# Changing a minibinder against a Bradyrhizobium DUF1476 protein

The target was a DUF1476 domain-containing protein from Bradyrhizobium sp.: MRDRAERYADNKARRHGTMTTLDKRENAFEAEFAHQEELKFRARERAVRNLAIWAAGRLGKAGDALDAYARDVVDADITSPAIDATIKRVAEVLAPHGIGEKEIRRMMDRLMSAADLELRSPGQPSS

The starting design was a 64-residue minibinder: MTSAEVYERLASGRPPFPPETNQIVAFQFWVRAKMEGAPPEQIEEARRVWLRAKRRFRAWRAAQ

Computed backbone of the complex, before any changes:
């Protein structure tokens, strides 16, 4: 066990080193935050693309029409970060087919989980 | 508004959204540019657009 004088000196050095440590942690936190945000974006983009492909299939789209729809949904998602905007957009086009927000959200949750798993495993499929 | 129109406005200093949304959207353009293997100068431009949007958001938040 350390004596009281040694603990006092450690506490003073720790407070000064804690500010230096906090500066280093803040810089590392910003880098790790940016990396984690990149991973979240990549997973979301993949899930949104696959959601759009699934939705396009329900709408009977194929080939160029399917590709165009998927691009439009992904582009809209990128520029509309409002909560649930993409789910609501897809729900609007699927409502005549009897598919509502609840089913679309369940599909999106599954696709997000799959995308997270794939990004942890090397060998991502081409988009 | 198309994603190209949104990016042009972010890049030209005419952001189309509230400050927090602009920095999130600008970040996503930068990440997409990297994922798509865009030319390095385009990736750097997108990074600068994001950093400007982030500075504007921080200034706006500090003024609240």
């Amino acid at each position: 066990m350390r004596d009281r004088a040694e603990r006092y000196a450690d506490n003073k050095a720790r407070r000064h080193g804690t500010m230096t440590t906090l500066d280093k942690r803040e810089n590392a936190f910003e880098a790790e935050f940016a990396h984690q945000e990149e991973l979240k974006f990549r997973a979301r983009e993949r899930a949104v693309r696959n959601l759009a492909i699934w939705a396009a299939g329900r709408l009977g789209k194929a080939g160029d029409a399917l590709d165009a729809y998927a691009r439009d949904v992904v582009d809209a998602d990128i520029t509309s970060p409002a909560i649930d905007a993409t789910i609501k957009r897809v729900a609007e086009v699927l409502a005549p087919h009897g598919i509502g927000e609840k089913e679309i959200r369940r599909m999106m949750d599954r696709l997000m989980s799959a995308a997270d798993l794939e990004l942890r495993s090397p060998g991502q499929p081409s988009s | 508004m198309t994603s190209a129109e949104v990016y042009e406005r972010l890049a030209s200093g005419r952001p189309p959204f509230p400050p927090e949304t602009n920095q999130i959207v600008a970040f996503q353009f930068w990440v997409r540019a990297k994922m798509e293997g865009a030319p390095p100068e385009q990736i750097e431009e997108a990074r600068r657009v994001w950093l400007r949007a982030k500075r504007r958001f921080r200034a706006w938040r500090a003024a609240q």

The target site combined a hydrophobic patch around F41, I78, T79 and P81 with charged residues, including E37, E38, R42 and D75. The binder met it mainly through helix 2, with help from helix 1. All structures and outcomes were computed, so any gain or loss in binding was predicted rather than measured.

Each variant was compared with the reference, the best design up to that point. All changes were in the binder.

## Q28V

Q28, in the middle of helix 2, rested against target F41 and I78. With valine there, the variant ranked far worse and could not be placed reliably on the target. The short, branched side chain probably lacked both the reach and the polar tip this position needed.

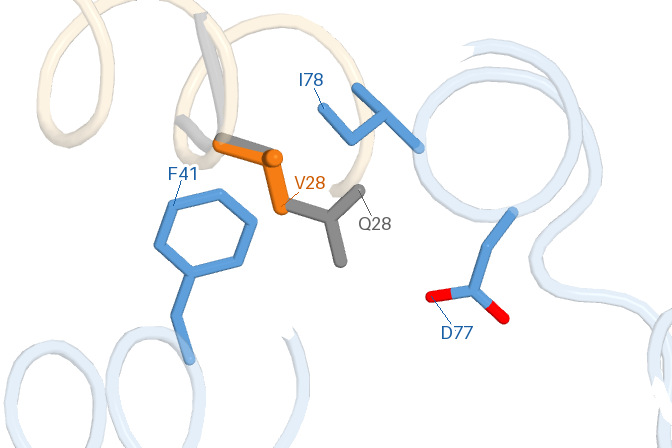
Q28V is overlaid on the reference pose near target F41, D77 and I78, with the old side chain gray, the new one orange and target residues blue. Dashes in these pictures mark polar contacts in a single prediction; the text counts only contacts that most of the models share.

## P15N+Q23S+E36V

P15 lay in a loop, and Q23 and E36 in helix 2, all without lasting target contact. This variant ranked better and became the reference. The new residues made no lasting contact either, leaving the gain unexplained and no single change to credit.

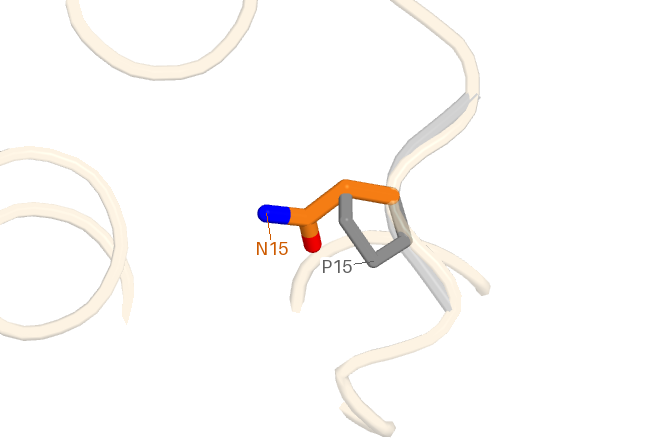
P15N is shown in the variant's pose, with no target residue close enough to draw.

## S3T+R32Q+K54M

S3 in helix 1 hydrogen-bonded to target D75, while R32 in helix 2 formed a salt bridge with that aspartate and touched target I78. K54 in helix 3 had no steady partner. The combination ranked far worse, with no dependable pose. Removing positive charges, particularly at position 32, may have been costly against so acidic a site.

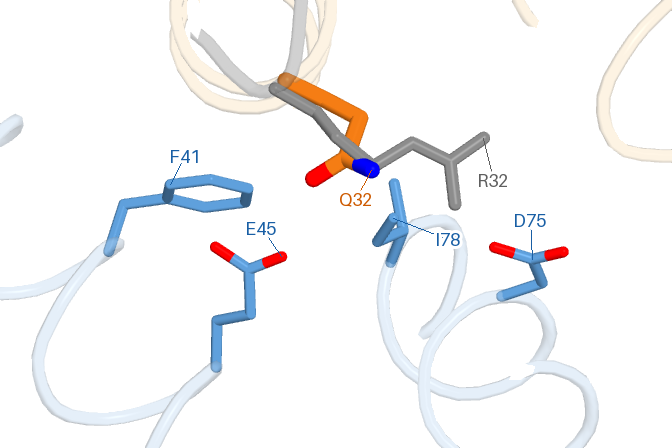
R32Q is shown with target F41, E45, D75 and I78.

## F27L+R58L

F27 in helix 2 lay against target E37 and E38, whereas R58 in helix 3 made no regular contact. The double leucine variant ranked far worse, and its placement was uncertain. Leucine may have covered the glutamates' carbon stems less well than a flat ring, though the lost charge could also have mattered.

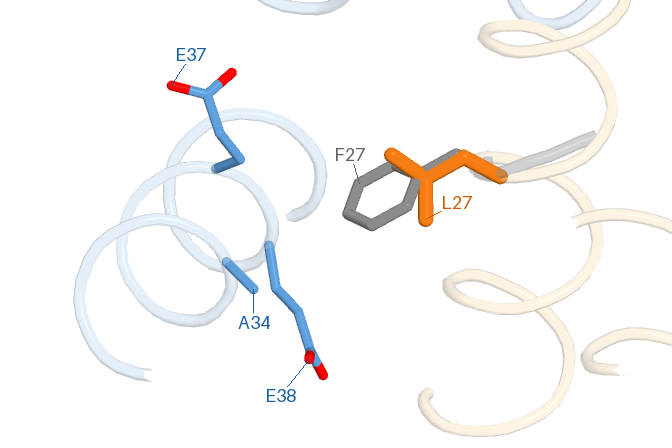
F27L is overlaid on the reference pose beside target A34, E37 and E38.

## W50Y

W50 in helix 3 had no steady hold on the target. Tyrosine ranked worse. It found no partner either, but the pose shifted, suggesting that the larger ring had helped position the binder indirectly.

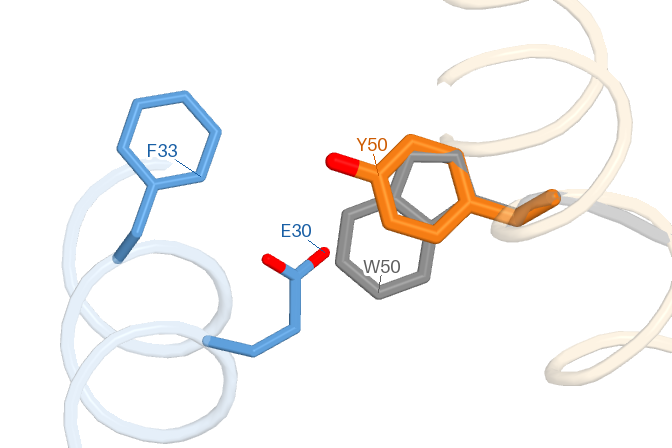
W50Y is shown in the variant's pose with target E30 and F33.

## E20G+R58P

Neither E20 in helix 2 nor R58 in helix 3 consistently touched the target. Changing both gave a variant that ranked far worse and lacked a convincing pose. Glycine is very flexible and proline cannot donate a backbone hydrogen bond, so either could have destabilized its helix.

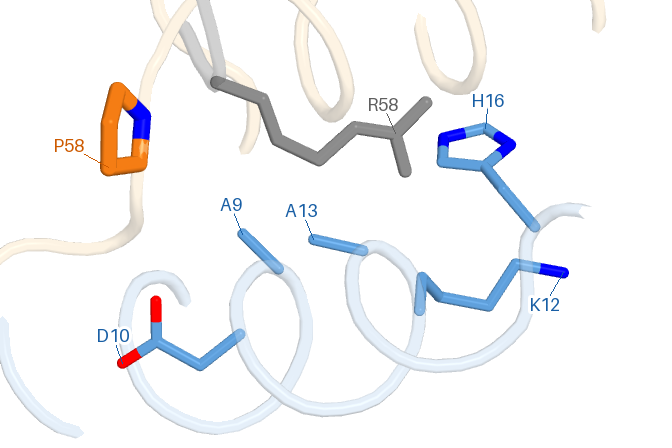
R58P is overlaid on the reference pose near target A9, D10, K12, A13 and H16.

## S3E+E20D

S3 hydrogen-bonded to target D75, and E20 had no regular partner. The pair ranked far worse, yielding no reliable complex. Glutamate at position 3 may have repelled target D75, and aspartate generally suits helices less well than glutamate.

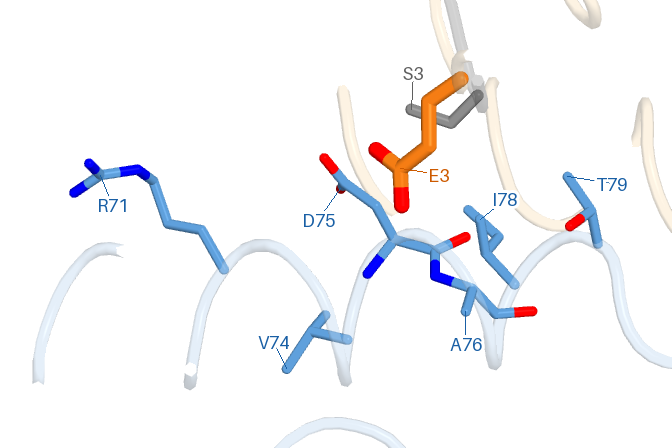
S3E is overlaid on the reference pose near target V74, D75, I78 and T79.

## V49T

V49 sat in helix 3 without a lasting target contact. Threonine ranked better and was carried into the new reference. Similar in shape but more polar, it also stayed out of the interface, so the contacts offered no explanation.

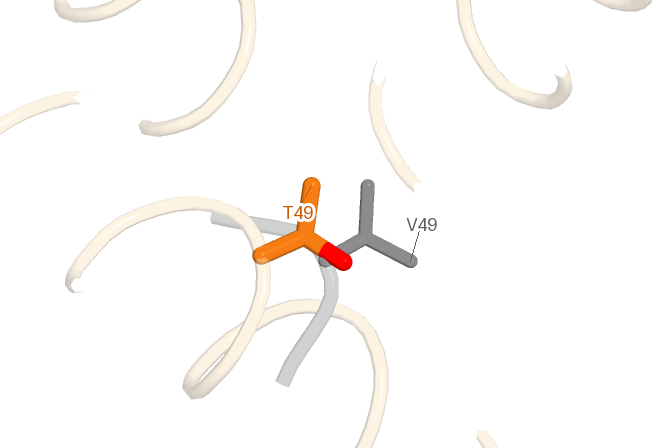
V49T is shown with no target residue near enough to draw.

## K34L

K34 in helix 2 formed a salt bridge with target E38. This single change ranked far worse and left the binder without a trustworthy pose. Leucine cannot pair with a carboxylate, so the lost bridge was the likely cause.

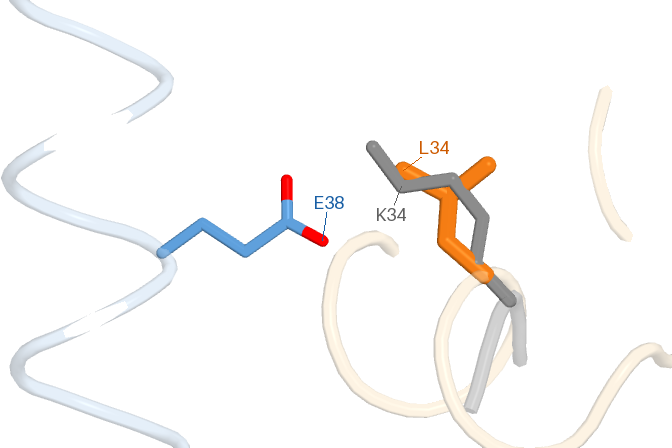
K34L is overlaid on the reference pose beside target E38.

## Q28M+V31T+M35L

These helix 2 residues all leaned on target F41, with Q28 also reaching target I78, V31 target E38, and M35 target R42. Together the changes ranked far worse, and no clear pose emerged. They probably disturbed the fit around the target's aromatic ring, but their effects could not be separated.

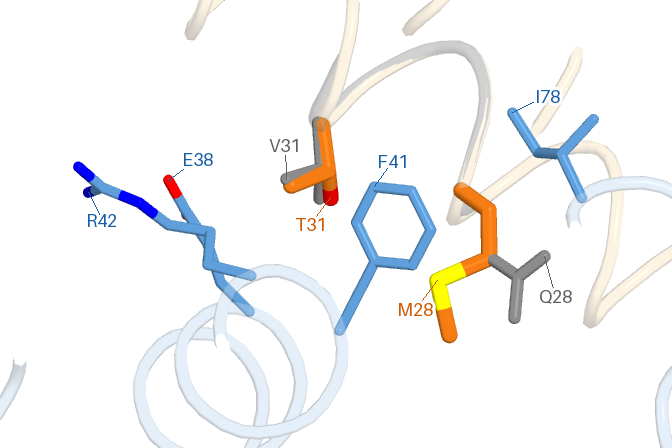
Q28M+V31T is overlaid on the reference pose with target E38, F41, R42 and I78.

## K54R+A59R

In helix 3, K54 only grazed target E30, and A59 had no steady contact. The variant ranked far better, and both arginines entered the reference.

R54 still only brushed target E30 and R59 had no regular partner, but helix 2 settled differently. Binder I24 now met target P81. Q28 traded its packing against target I78 for hydrogen bonds to that residue's backbone and to target R44, while M35 left target F41. The added positive charge may have suited the acidic surface and encouraged this seating.

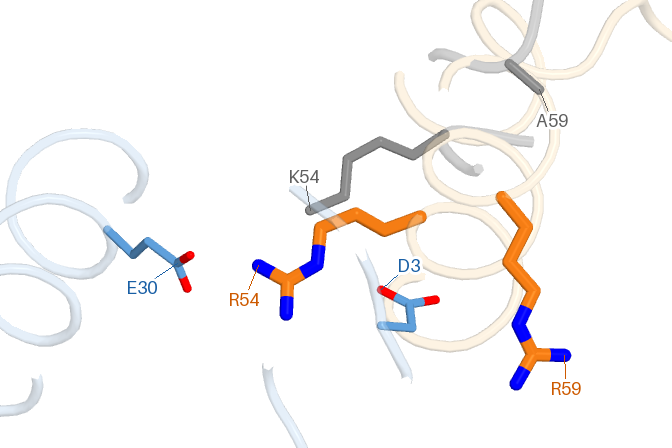
K54R+A59R is shown with target D3 and E30.

## Q28R

Q28 now touched target F41 and hydrogen-bonded to target R44 and the backbone of I78 and S80. Arginine ranked worse. It packed against target F41, I78 and P81 and extended the backbone bonding to D77 and P81, but brought a positive charge close to target R44. Binder R32 also lost its bond to the backbone of target V74. Repulsion plausibly outweighed the added contacts.

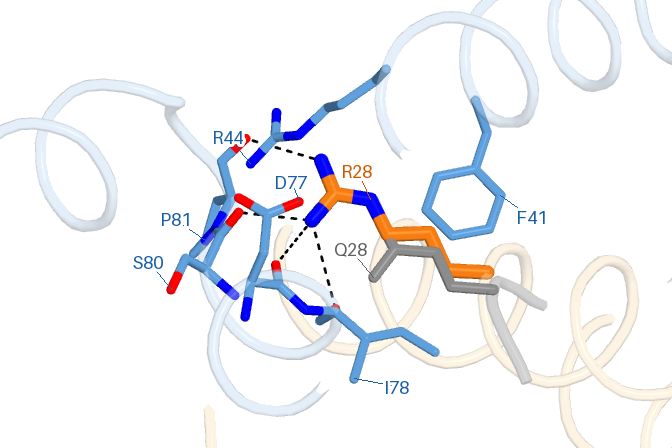
Q28R is shown with target F41, R44, D77, I78, S80 and P81.

## F27I+F29L+R55E

In helix 2, F27 covered target E37 and E38, and F29 touched target I78. R55 in helix 3 had no lasting partner. The result ranked far worse and could not be positioned with confidence. Smaller side chains in place of the rings, a charge reversal toward negative, or both could have been responsible.

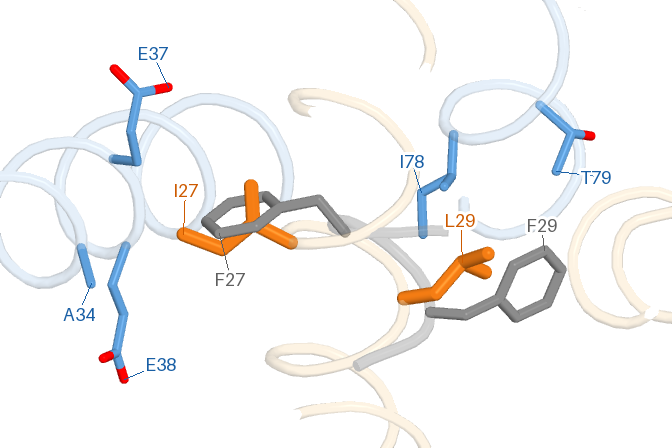
F27I+F29L is shown with target A34, E37, E38, I78 and T79.

## V36E+R48Q+R59A

V36 in helix 2 and R48 and R59 in helix 3 all lacked steady target contacts. This variant ranked far worse. The replacements made none either, yet binder I24 left target P81, V25 left target T79, and Q28 lost its bond to target R44. R32 picked up target F41 and D75. Each change made the binder more negative, which may have unsettled the interface from a distance.

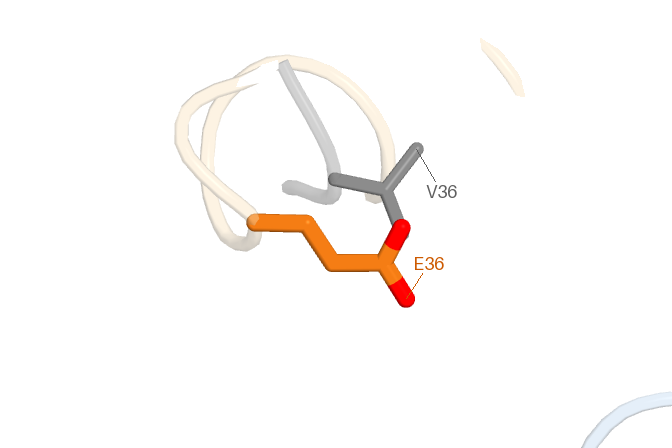
V36E is shown with no target residue within drawing range.

## N15L+R54K+R59A

Loop residue N15 and helix 3 residue R59 had no regular partners, while R54 skimmed target E30. The variant ranked far worse. None of the new residues held a contact. Binder S3 lost its hydrogen bond to target D75, Q28 lost those to target R44 and I78, and R32 again gained target F41 and D75. Undoing the arginine pair was the likeliest cause, although N15L could have contributed.

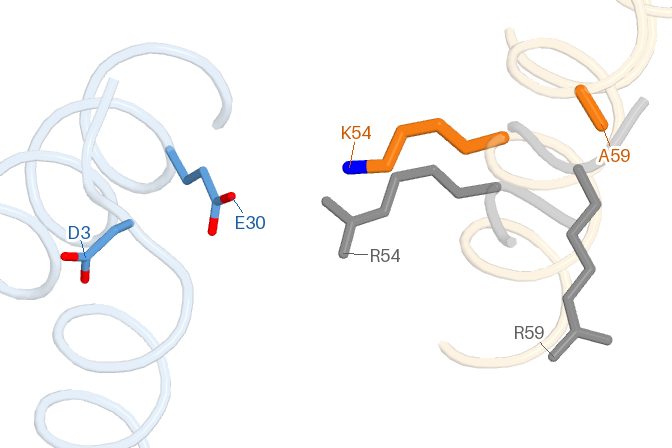
R54K+R59A is shown with target D3 and E30.

## I24E

I24 in helix 2 sat against P81 in the target's loop. Glutamate ranked far worse, with no credible pose. A carboxylate was probably a poor match for the nonpolar proline ring and the acidic site around it.

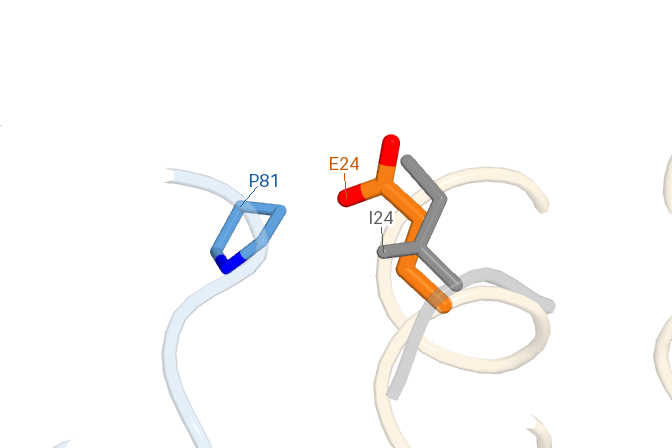
I24E is overlaid on the reference pose beside target P81.

## Q28W+F29M+R56Y

Q28 touched target F41 and bonded to target R44, I78 and S80. F29 rested on target I78, and R56 in helix 3 had no steady contact. The combination ranked worse. W28 pressed against target F41, R44, I78 and P81 without hydrogen bonds, and M29 kept the contact with target I78. Elsewhere, S3 lost its bond to target D75, and R32 and M35 stopped packing against target E45. Extra bulk apparently did not make up for the lost polar bonds, though tryptophan was not tested alone.

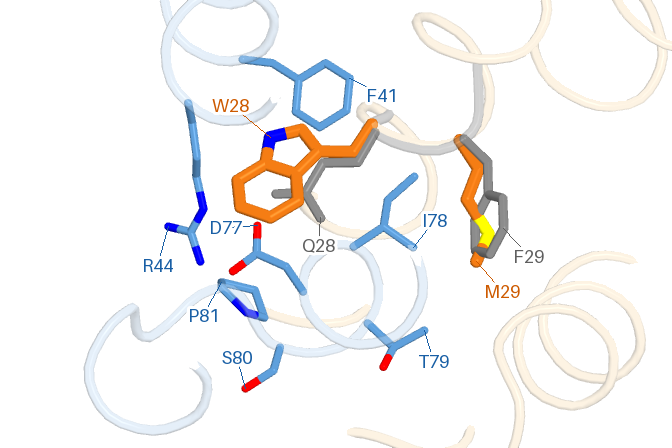
Q28W+F29M is shown with target F41, R44, I78, S80 and P81 among the nearby residues.

## The final design

The best design carried P15N+Q23S+E36V+V49T+K54R+A59R. It ranked far better than the start, and its interface was predicted with confidence.

Final sequence: MTSAEVYERLASGRNPFPPETNSIVAFQFWVRAKMVGAPPEQIEEARRTWLRARRRFRRWRAAQ

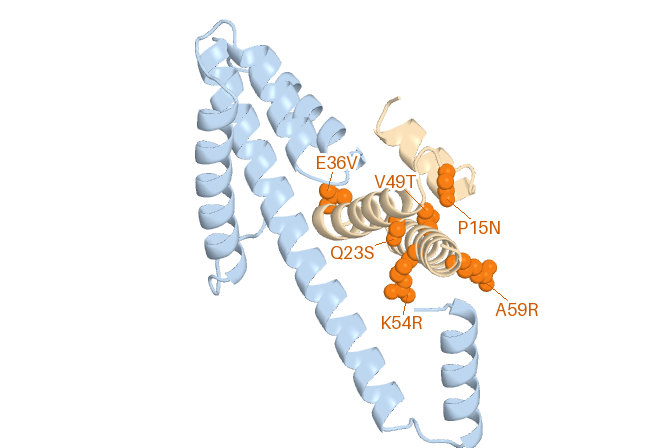
The final complex is shown with the target pale blue, the binder pale orange and side chains that differ from the start as orange spheres.

## What this target wants from a binder

The predictions favored an interface carried by helix 2. At its center was Q28, whose neutral amide could bond to both target R44 and the target backbone. Hydrophobic side chains surrounded it: I24 on target P81, V25 on target T79, F29 on target I78, V31 on target F41, and the F27 ring across target E37 and E38.

Polar residues met the target's acids. Binder K34, R32 and R58 formed salt bridges with target E38, E45 and E30 respectively, and the small S3 hydrogen-bonded to target D75. Every retained change lay outside the main contacts, with the largest predicted gain coming from arginines at positions 54 and 59 together.

The predictions disfavored replacing Q28, a leucine in place of K34, an acid at position 24 and a smaller ring at position 50. Less directly, the combined changes argued against losing the F27 ring, putting glycine or proline into the helices, or making the binder more negative.